# Antibody Fv swaps against an ArnR1-like winged helix-turn-helix protein

The target is an ArnR1-like winged helix-turn-helix domain-containing protein from a marine sediment metagenome.

Target sequence: MKKASKLEVLEFINERGVISPFDLMERFGYKRGGASSMLSWLKREKLIINDRRGEWTITDEGMRRLIYYGRL

Starting Fv, with VH and VL each numbered sequentially: VH: EVQLVESGGGLVQPGGSLRLSCVASGFTFSDNYMNWVRQAPGKGLEWLSYINSTGSTIYYADSVKGRFTISRDNAKNSMYLQMNSLRAEDTAVYYCVRERGTSYGSLFGKGFDSWGQGTLVTVSS VL: DIVMTQSPLSLPVTPGEPASISCRSSQSLVLRGKNLLDWYLQKPGQSPQLLIYLASDRFSGVPDRFSGSGSGTDFTLKISRVEAEDVGVYYCMQRLKGFTFGQGTRLEIK

Modelled complex:
Amino acid sequence: MKKASKLEVLEFINERGVISPFDLMERFGYKRGGASSMLSWLKREKLIINDRRGEWTITDEGMRRLIYYGRL
Amino acid sequence: EVQLVESGGGLVQPGGSLRLSCVASGFTFSDNYMNWVRQAPGKGLEWLSYINSTGSTIYYADSVKGRFTISRDNAKNSMYLQMNSLRAEDTAVYYCVRERGTSYGSLFGKGFDSWGQGTLVTVSS
Amino acid sequence: DIVMTQSPLSLPVTPGEPASISCRSSQSLVLRGKNLLDWYLQKPGQSPQLLIYLASDRFSGVPDRFSGSGSGTDFTLKISRVEAEDVGVYYCMQRLKGFTFGQGTRLEIK
Repeated sequence: MKKASKLEVLEFINERGVISPFDLMERFGYKRGGASSMLSWLKREKLIINDRRGEWTITDEGMRRLIYYGRL
Repeated sequence: EVQLVESGGGLVQPGGSLRLSCVASGFTFSDNYMNWVRQAPGKGLEWLSYINSTGSTIYYADSVKGRFTISRDNAKNSMYLQMNSLRAEDTAVYYCVRERGTSYGSLFGKGFDSWGQGTLVTVSS
Repeated sequence: DIVMTQSPLSLPVTPGEPASISCRSSQSLVLRGKNLLDWYLQKPGQSPQLLIYLASDRFSGVPDRFSGSGSGTDFTLKISRVEAEDVGVYYCMQRLKGFTFGQGTRLEIK
């Protein structure tokens, strides 16, 4: 069982540009509920957005978080 | 008209504490990113701390990390800086600063577009 | 940490003539095609005010005699014709990793 850190997931989203929950399931081994929970948490923190349903992208705040922790 | 008004500065002994306040008006405070910047007498500008629009993300300069705590109360249009373990080198004018951004953040926004008048903190025995 | 270095530190200028201020960063300030560098002016006895953001964009109300240029690690603020009201200390600031100001350039009328 793989459980990625929130920062690893955020980095992945930044690298891909746009992702769906399926991309988290495929890359990190999440079940659908787990992928949805991770994305909801990141959105609540304003690190990602999904202006289009099922299409998640990083925000300015998400990029600032990656920079602060040396990932971007 | 955007206004940022700092208060709470004064004279304090080394090791002491002060709490600075900043009251904002003329814009939707809860949509905006806030910072503290200081300037020692006759010296340049030093950034101290960042707080995002909701208060969920906070960053500090290494010089104040562990001693200063930024916070905000969006219902009161206010930002605060709790300063503990004060040192002589903390003597400065402290500015409340708005960082202009969008609902998606401020990294690619307009920078520090509004500054208060500053409040003087003097740390001296 | 990113170090910001300005030159010159003192800039005496005759009114009506151009002025140029250099700012260098220890690391590239480019992210997603944008240069994360701003310029501020602090007039005597006043709080700082924003002049230029993202290296070259003039802030609202800033006269067009002010312009910013440069990319990566080297940036320049230019004033095409200095006026008496331009006196003060000019600061560049990087906002890629935290925020770091340059040491300031004092512009004076000679």

All structures and binding effects described here are predicted by computer, not measured at the bench.

## Round 1: VH S53R/T54Q/G105S

VH Ser53 grazes target Lys46, VH Thr54 packs against it, and VH Gly105 skims target Asp60 and Glu61. What do three larger side chains do?

Result: The variant scores far below the baseline, here the starting design. VH Ser105 meets target Asp60, but VH Arg53 only brushes target Glu61, and VH Gln54 finds no lasting partner. Hydrogen bonds to both acidic residues disappear elsewhere. Positive charge near target Lys46 or crowding in CDR-H3 may be responsible.

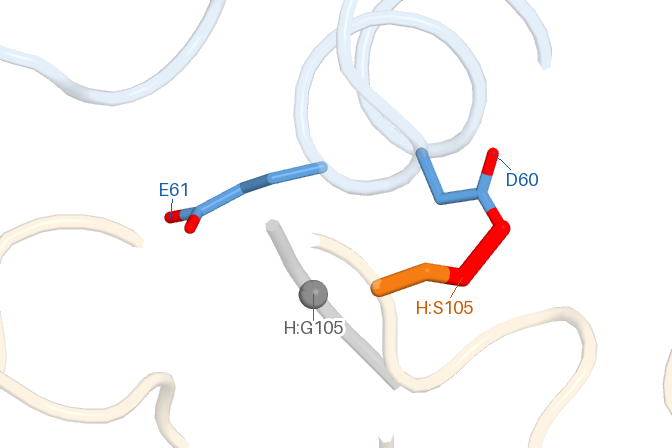
VH G105S beside target Asp60 and Glu61, with the old side chain gray, the new one orange and target residues blue. In every panel, a dashed line is a polar contact in that particular model; the text goes by what most predictions agree on, which may be fewer bonds.

## Round 2: VH S56R/Y59R/F108G

VH Ser56 brushes target Glu45, VH Tyr59 rests on target Arg64 and Tyr68, and VH Phe108 covers target Asp60 and Met63. How do two arginines and a glycine compare?

Result: They are far inferior by the score, and no reliable binding geometry emerges. Removing two aromatic rings plausibly costs too much packing.

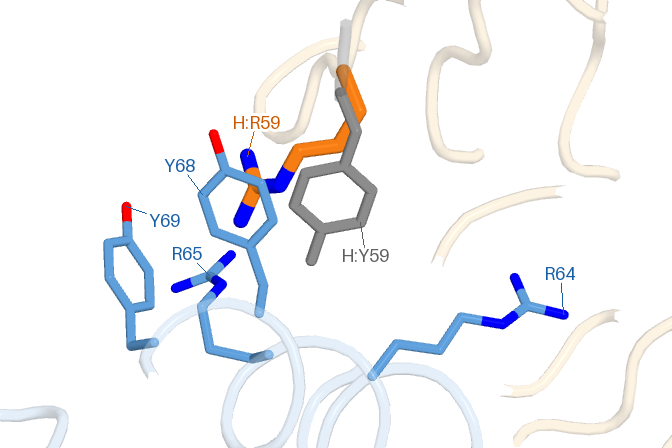
VH Y59R with target Arg64, Arg65, Tyr68 and Tyr69.

## Round 3: VH Y104G/G105N/L107P

VH Tyr104 lies against target Ile49 and Thr59 and hydrogen-bonds to target Asp51. VH Gly105 skims target Asp60 and Glu61, while VH Leu107 contacts target Asp60, Met63 and Arg64. What follows from rewriting this stretch?

Result: The swaps are predicted to destabilize the complex greatly, leaving its arrangement uncertain. Moving a glycine and adding a proline probably reshapes CDR-H3.

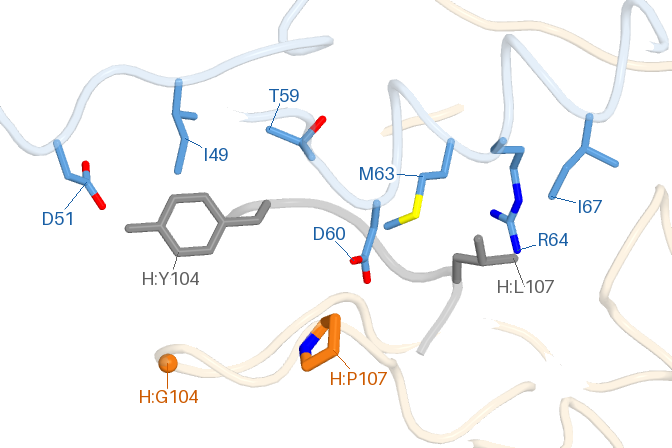
VH L107P and Y104G, overlaid on the baseline pose, near target Ile49, Asp51, Asp60 and Arg64.

## Round 4: VH L107P

Besides its packing, VH Leu107 makes a backbone hydrogen bond to target Asp60. What does proline do alone?

Result: It scores far below the baseline, and the Fv cannot be placed with confidence. Proline restricts the backbone and lacks an amide hydrogen, which may conflict with the starting pose.

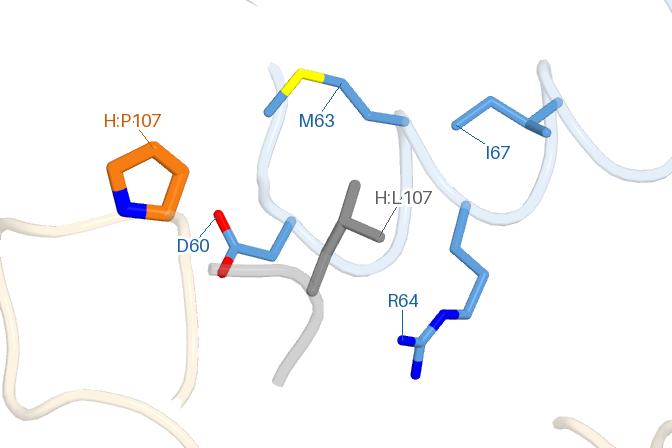
VH L107P, overlaid on the baseline pose, with target Asp60, Met63, Arg64 and Ile67.

## Round 5: VH S53D/T54I/L107P

VH Ser53 and Thr54 sit by target Lys46, and VH Leu107 rests on target Asp60, Met63 and Arg64. What happens when two CDR-H2 swaps accompany the proline?

Result: The combination scores above the baseline and replaces it. The pose shifts: VH Asp53 forms a salt bridge with target Lys46, VH Ile54 leans on target Arg44, and VH Pro107 fits against target Asp60, Glu61 and Arg64. VH Ser56 also gains a hydrogen bond to target Glu45. The CDR-H2 swaps may favor a pose that accommodates proline, though neither can be credited individually.

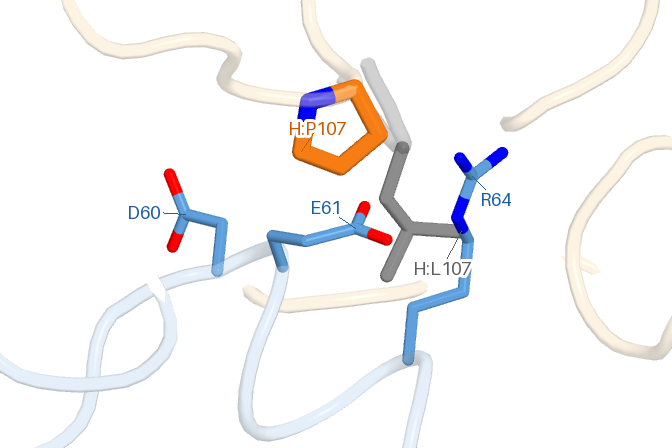
VH L107P with target Asp60, Glu61 and Arg64, the old binder overlaid on the new pose.

## Round 6: VH Y59E/P107H and VL L96I

VH Tyr59 now hydrogen-bonds to target Arg65 and lies against target Tyr68 and Tyr69. VH Pro107 contacts target Asp60, Glu61 and Arg64, and VL Leu96 touches target Ile67. How do their replacements fare?

Result: By the score, they are far inferior. VH Glu59 hydrogen-bonds to both target tyrosines and VL Ile96 keeps its contact, but VH His107 hardly reaches target Asp60. VH Tyr104 also loses bonds to the target backbone, suggesting that CDR-H3 is unseated.

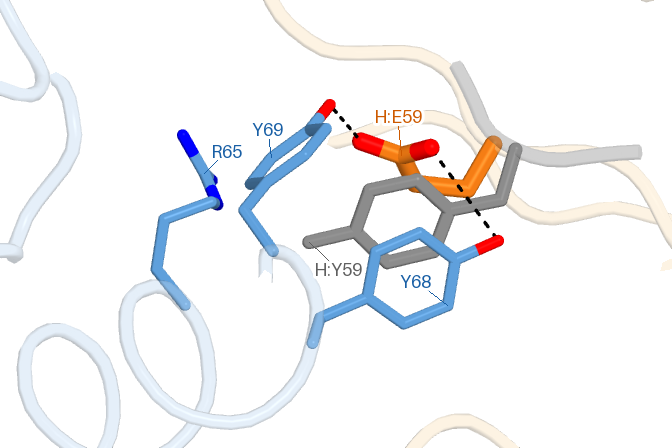
VH Y59E beside target Arg65, Tyr68 and Tyr69.

## Round 7: VH Y50R/Y104G and VL R32D

VH Tyr50 grazes target Glu61. VH Tyr104 bonds to the backbone of target Lys43 and Ile48, and VL Arg32 forms a salt bridge with target Asp60. What does changing all three do?

Result: The variant scores far below the baseline, with no dependable pose. Likely costs are the missing VH Tyr104 ring and a negative charge facing target Asp60.

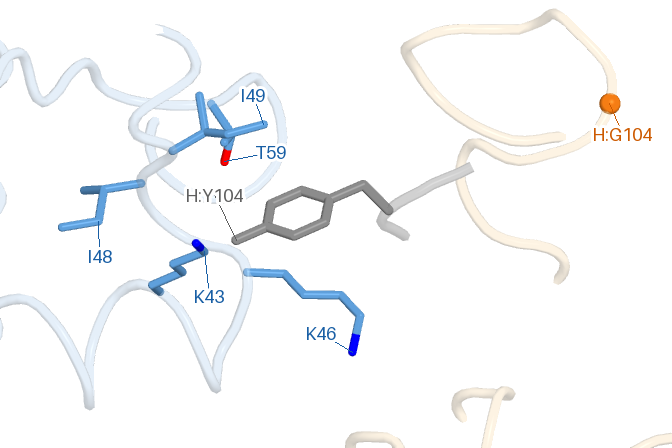
VH Y104G, overlaid on the baseline pose, with target Lys43, Lys46, Ile48, Ile49 and Thr59.

## Round 8: VH Y104W and VL L96V/F99L

VH Tyr104 nestles among target Lys46, Ile49 and Thr59. VL Leu96 meets target Ile67, and VL Phe99 brushes target Arg64. How do chemically related residues perform?

Result: They are predicted to destabilize the complex sharply, and its geometry is unresolved. Tryptophan may be too bulky and lacks tyrosine's hydroxyl, but the smaller VL residues could also contribute.

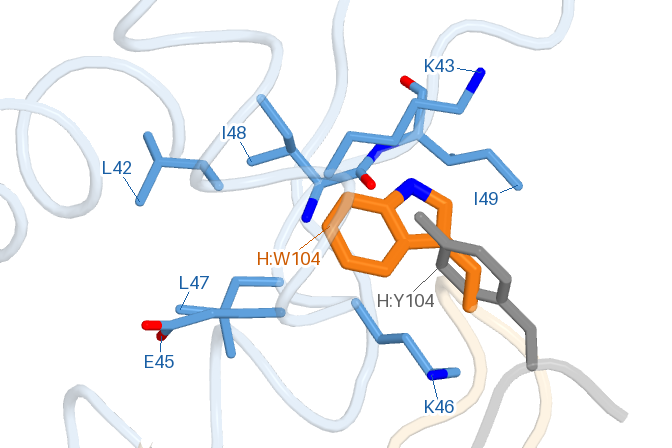
VH Y104W, overlaid on the baseline pose, near target Lys43, Lys46, Ile48 and Ile49.

## Round 9: VH G101Q

VH Gly101, in CDR-H3, has no consistent contact with the target. What does adding a side chain do?

Result: The swap is predicted to stabilize the complex and joins the baseline. VH Gln101 has no lasting target partner either. However, VH Gly105 gains backbone-to-backbone hydrogen bonds with target Asp60 and Glu61, and VH Thr57 bonds to target Glu45, while VH Ser106 loses its bond to target Asp60. Replacing a flexible glycine may help settle the loop.

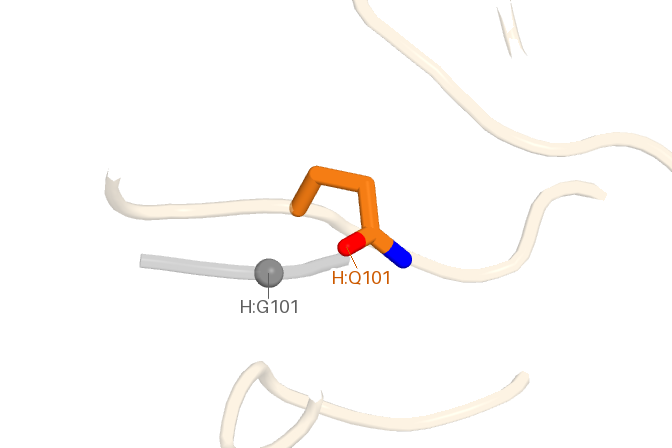
VH G101Q, with no target residue near enough to draw.

## Round 10: VH T57I/P107E and VL F59A

VH Thr57 hydrogen-bonds to target Glu45 and Arg65, VH Pro107 rests on target Asp60, Glu61 and Arg64, and VL Phe59 has no regular target partner. Where does this trio land?

Result: It scores below the baseline. VH Ile57 trades hydrogen bonds for packing against target Glu45, Leu47 and Arg65. VH Glu107 merely grazes target Asp60, and VH Gly105 loses its newly gained bonds. The lost polar contacts may outweigh the added packing.

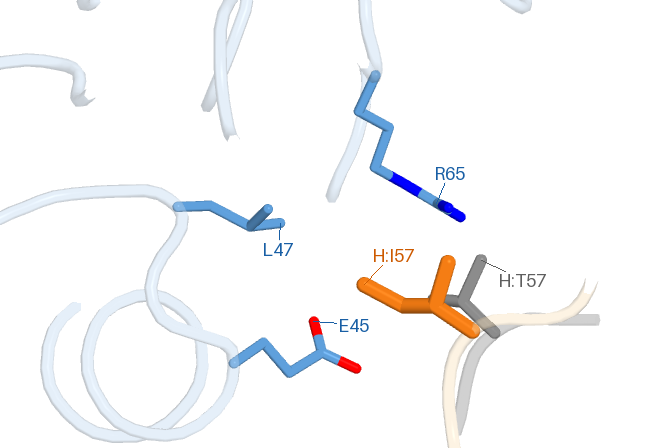
VH T57I with target Glu45, Leu47 and Arg65.

## Round 11: VH P107K

VH Pro107 touches target Arg64 and the acidic target residues Asp60 and Glu61. How does a positive charge fare here?

Result: Lysine is far inferior by the score. It scarcely contacts target Asp60, and VH Tyr104 loses its hold on target Lys43, Lys46 and Ile48. Loop shape seems to matter more than complementary charge.

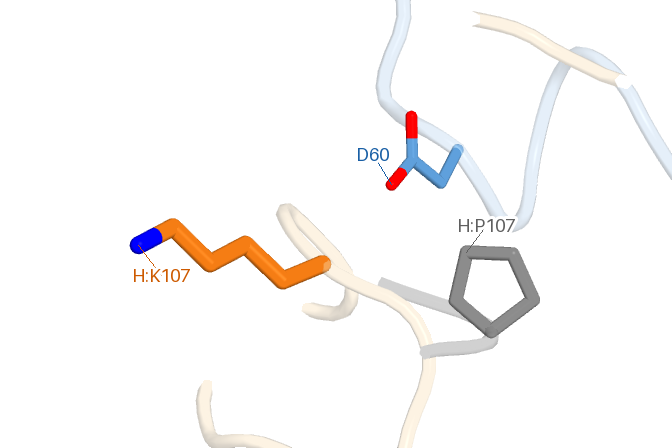
VH P107K near target Asp60, the old binder overlaid on the new pose.

## Round 12: VH Y33F/S56K and VL L36V

VH Tyr33 lies against target Glu61, VH Ser56 hydrogen-bonds to target Glu45, and VL Leu36 skims target Arg64. What comes of these swaps?

Result: Together they score far below the baseline. VH Phe33 keeps its packing, but VH Lys56 only brushes target Glu45 and VL Val36 loses touch. Hydrogen bonds from VH Tyr104 and Gly105 also drop out. Lysine may be too long for the space serine occupies, though its effect is not isolated.

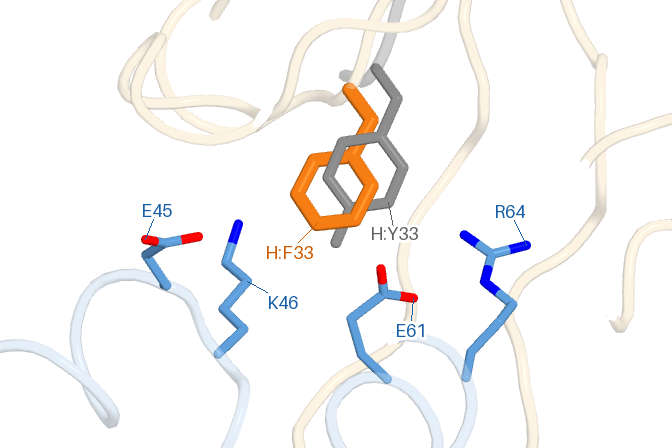
VH Y33F with target Glu45, Lys46, Glu61 and Arg64.

## Round 13: VH Y104G/F108W and VL F99K

VH Tyr104 bonds to the backbone of target Lys43 and Ile48, VH Phe108 rests on target Asp60, and VL Phe99 grazes target Arg64. What does redistributing aromatic bulk do?

Result: It is predicted to destabilize the complex severely. VH Trp108 adds packing against target Arg64, but VH Gly104 falls out of contact. VL Lys99 sits close to that same arginine, probably adding repulsion.

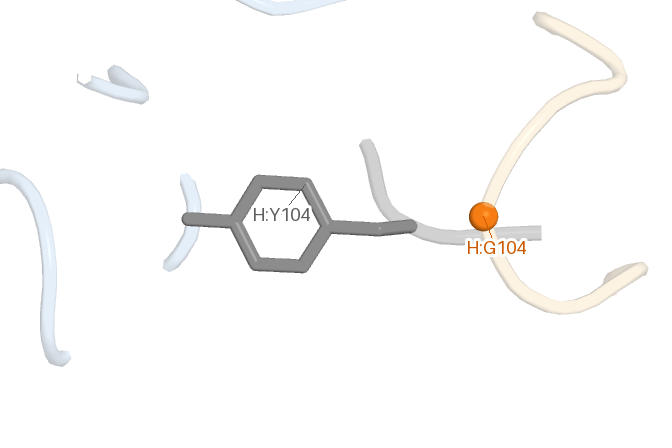
VH Y104G, the old binder overlaid on the new pose, with no target residue near enough to draw.

## Round 14: VH Y104L/P107V and VL R32I

VH Tyr104 bonds to the target backbone, VH Pro107 covers target Asp60, Glu61 and Arg64, and VL Arg32 pairs with target Asp60. How do three branched hydrophobic residues compare?

Result: They score far below the baseline. VH Val107 retains proline's contacts, but VH Leu104 keeps only target Ile49, and VL Ile32 only target Met63. Hydrophobic packing apparently cannot replace the hydrogen bonds and salt bridge.

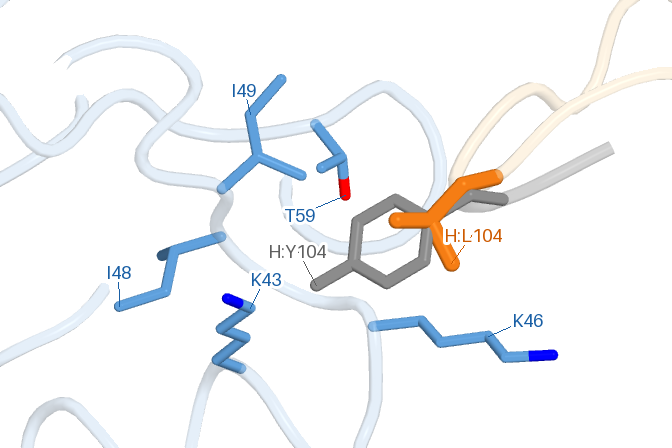
VH Y104L with target Lys43, Lys46, Ile48, Ile49 and Thr59.

## Round 15: VH P107E

VH Pro107 sits against target Asp60, Glu61 and Arg64. What does glutamate do by itself?

Result: This variant is far inferior by the score. As with lysine, only a faint contact with target Asp60 remains, and VH Tyr104 loses its bonds to target Lys43 and Ile48. Similar losses with opposite charges point to shape. The milder drop in round 10 suggests that the accompanying swaps partly compensate there.

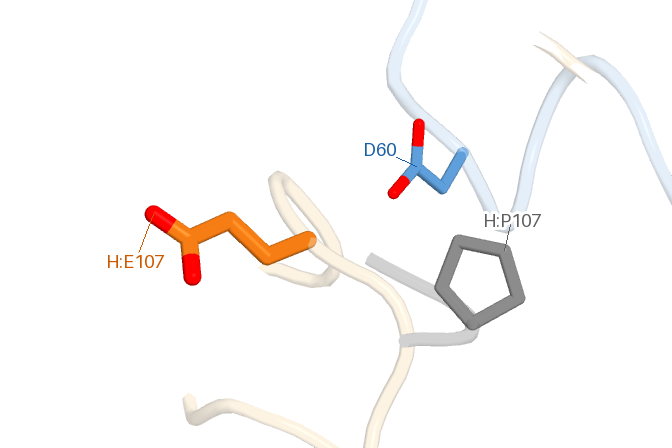
VH P107E near target Asp60, the old binder overlaid on the new pose.

## Round 16: VH Y59F

VH Tyr59 hydrogen-bonds to target Arg65 and leans on target Tyr68 and Tyr69. What does removing its hydroxyl do?

Result: Phenylalanine scores far below the baseline. The hydrogen bond is gone, the ring now meets target Arg64 and Tyr68, and VH Tyr33 leaves target Glu61. The hydroxyl probably helps position the ring as well as supplying a bond.

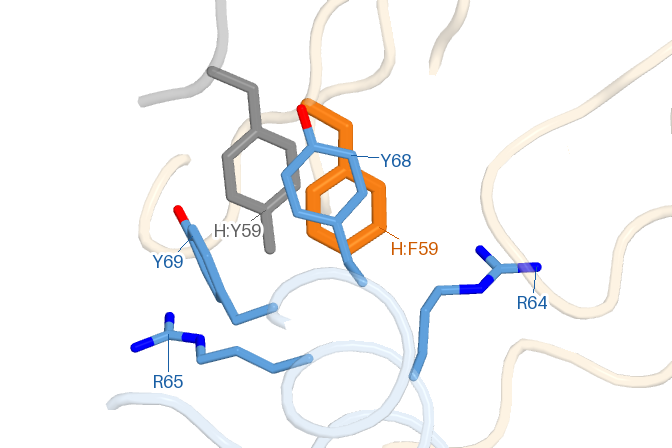
VH Y59F with target Arg64, Arg65, Tyr68 and Tyr69.

## The design with VH S53D/T54I/G101Q/L107P

The best design overall carries the swaps from rounds 5 and 9, with VL unchanged. It scores far above the start, and its interface is predicted with confidence.

Final Fv: VH: EVQLVESGGGLVQPGGSLRLSCVASGFTFSDNYMNWVRQAPGKGLEWLSYINDIGSTIYYADSVKGRFTISRDNAKNSMYLQMNSLRAEDTAVYYCVRERQTSYGSPFGKGFDSWGQGTLVTVSS VL: DIVMTQSPLSLPVTPGEPASISCRSSQSLVLRGKNLLDWYLQKPGQSPQLLIYLASDRFSGVPDRFSGSGSGTDFTLKISRVEAEDVGVYYCMQRLKGFTFGQGTRLEIK

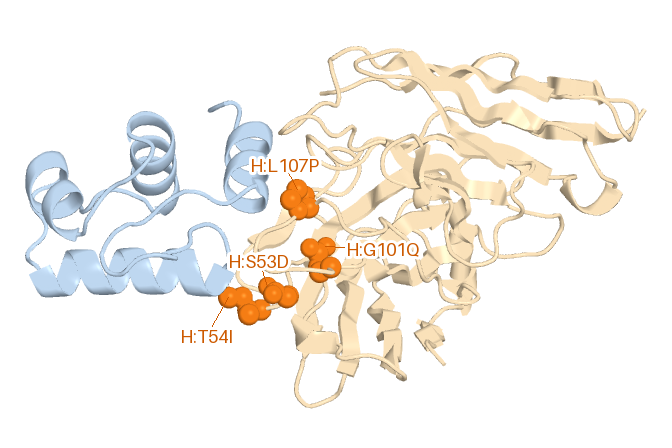
The whole final complex, with the target pale blue, the binder pale orange and side chains that differ from the start as orange spheres.

## What this target wants from a binder

In CDR-H3, the predictions favor tyrosine at VH 104, where it both packs and bonds to the target backbone. They also favor glutamine over glycine at VH 101, probably for loop shape. VH Gly105 and the compact Pro107 lie against the target helix at Asp60 and Glu61, but proline is favored only alongside VH S53D/T54I.

In CDR-H2, the preferred design offers an acid at VH 53 for target Lys46, isoleucine at VH 54 for target Arg44, and small hydroxyl side chains at VH 56 and 57 for target Glu45. A single swap supports keeping the hydroxyl of VH Tyr59 for target Arg65.

Modelled salt bridges also join VH Glu99 to target Arg64 and VL Arg32 to target Asp60, while VL Leu96 and Lys97 cover target Ile67.

The predictions argue most directly against lysine or glutamate at VH 107 and phenylalanine at VH 59. On the less certain evidence of combined swaps, they also disfavor replacing VH Tyr104, removing the VL Arg32 salt bridge, or adding positive charge beside target Arg64.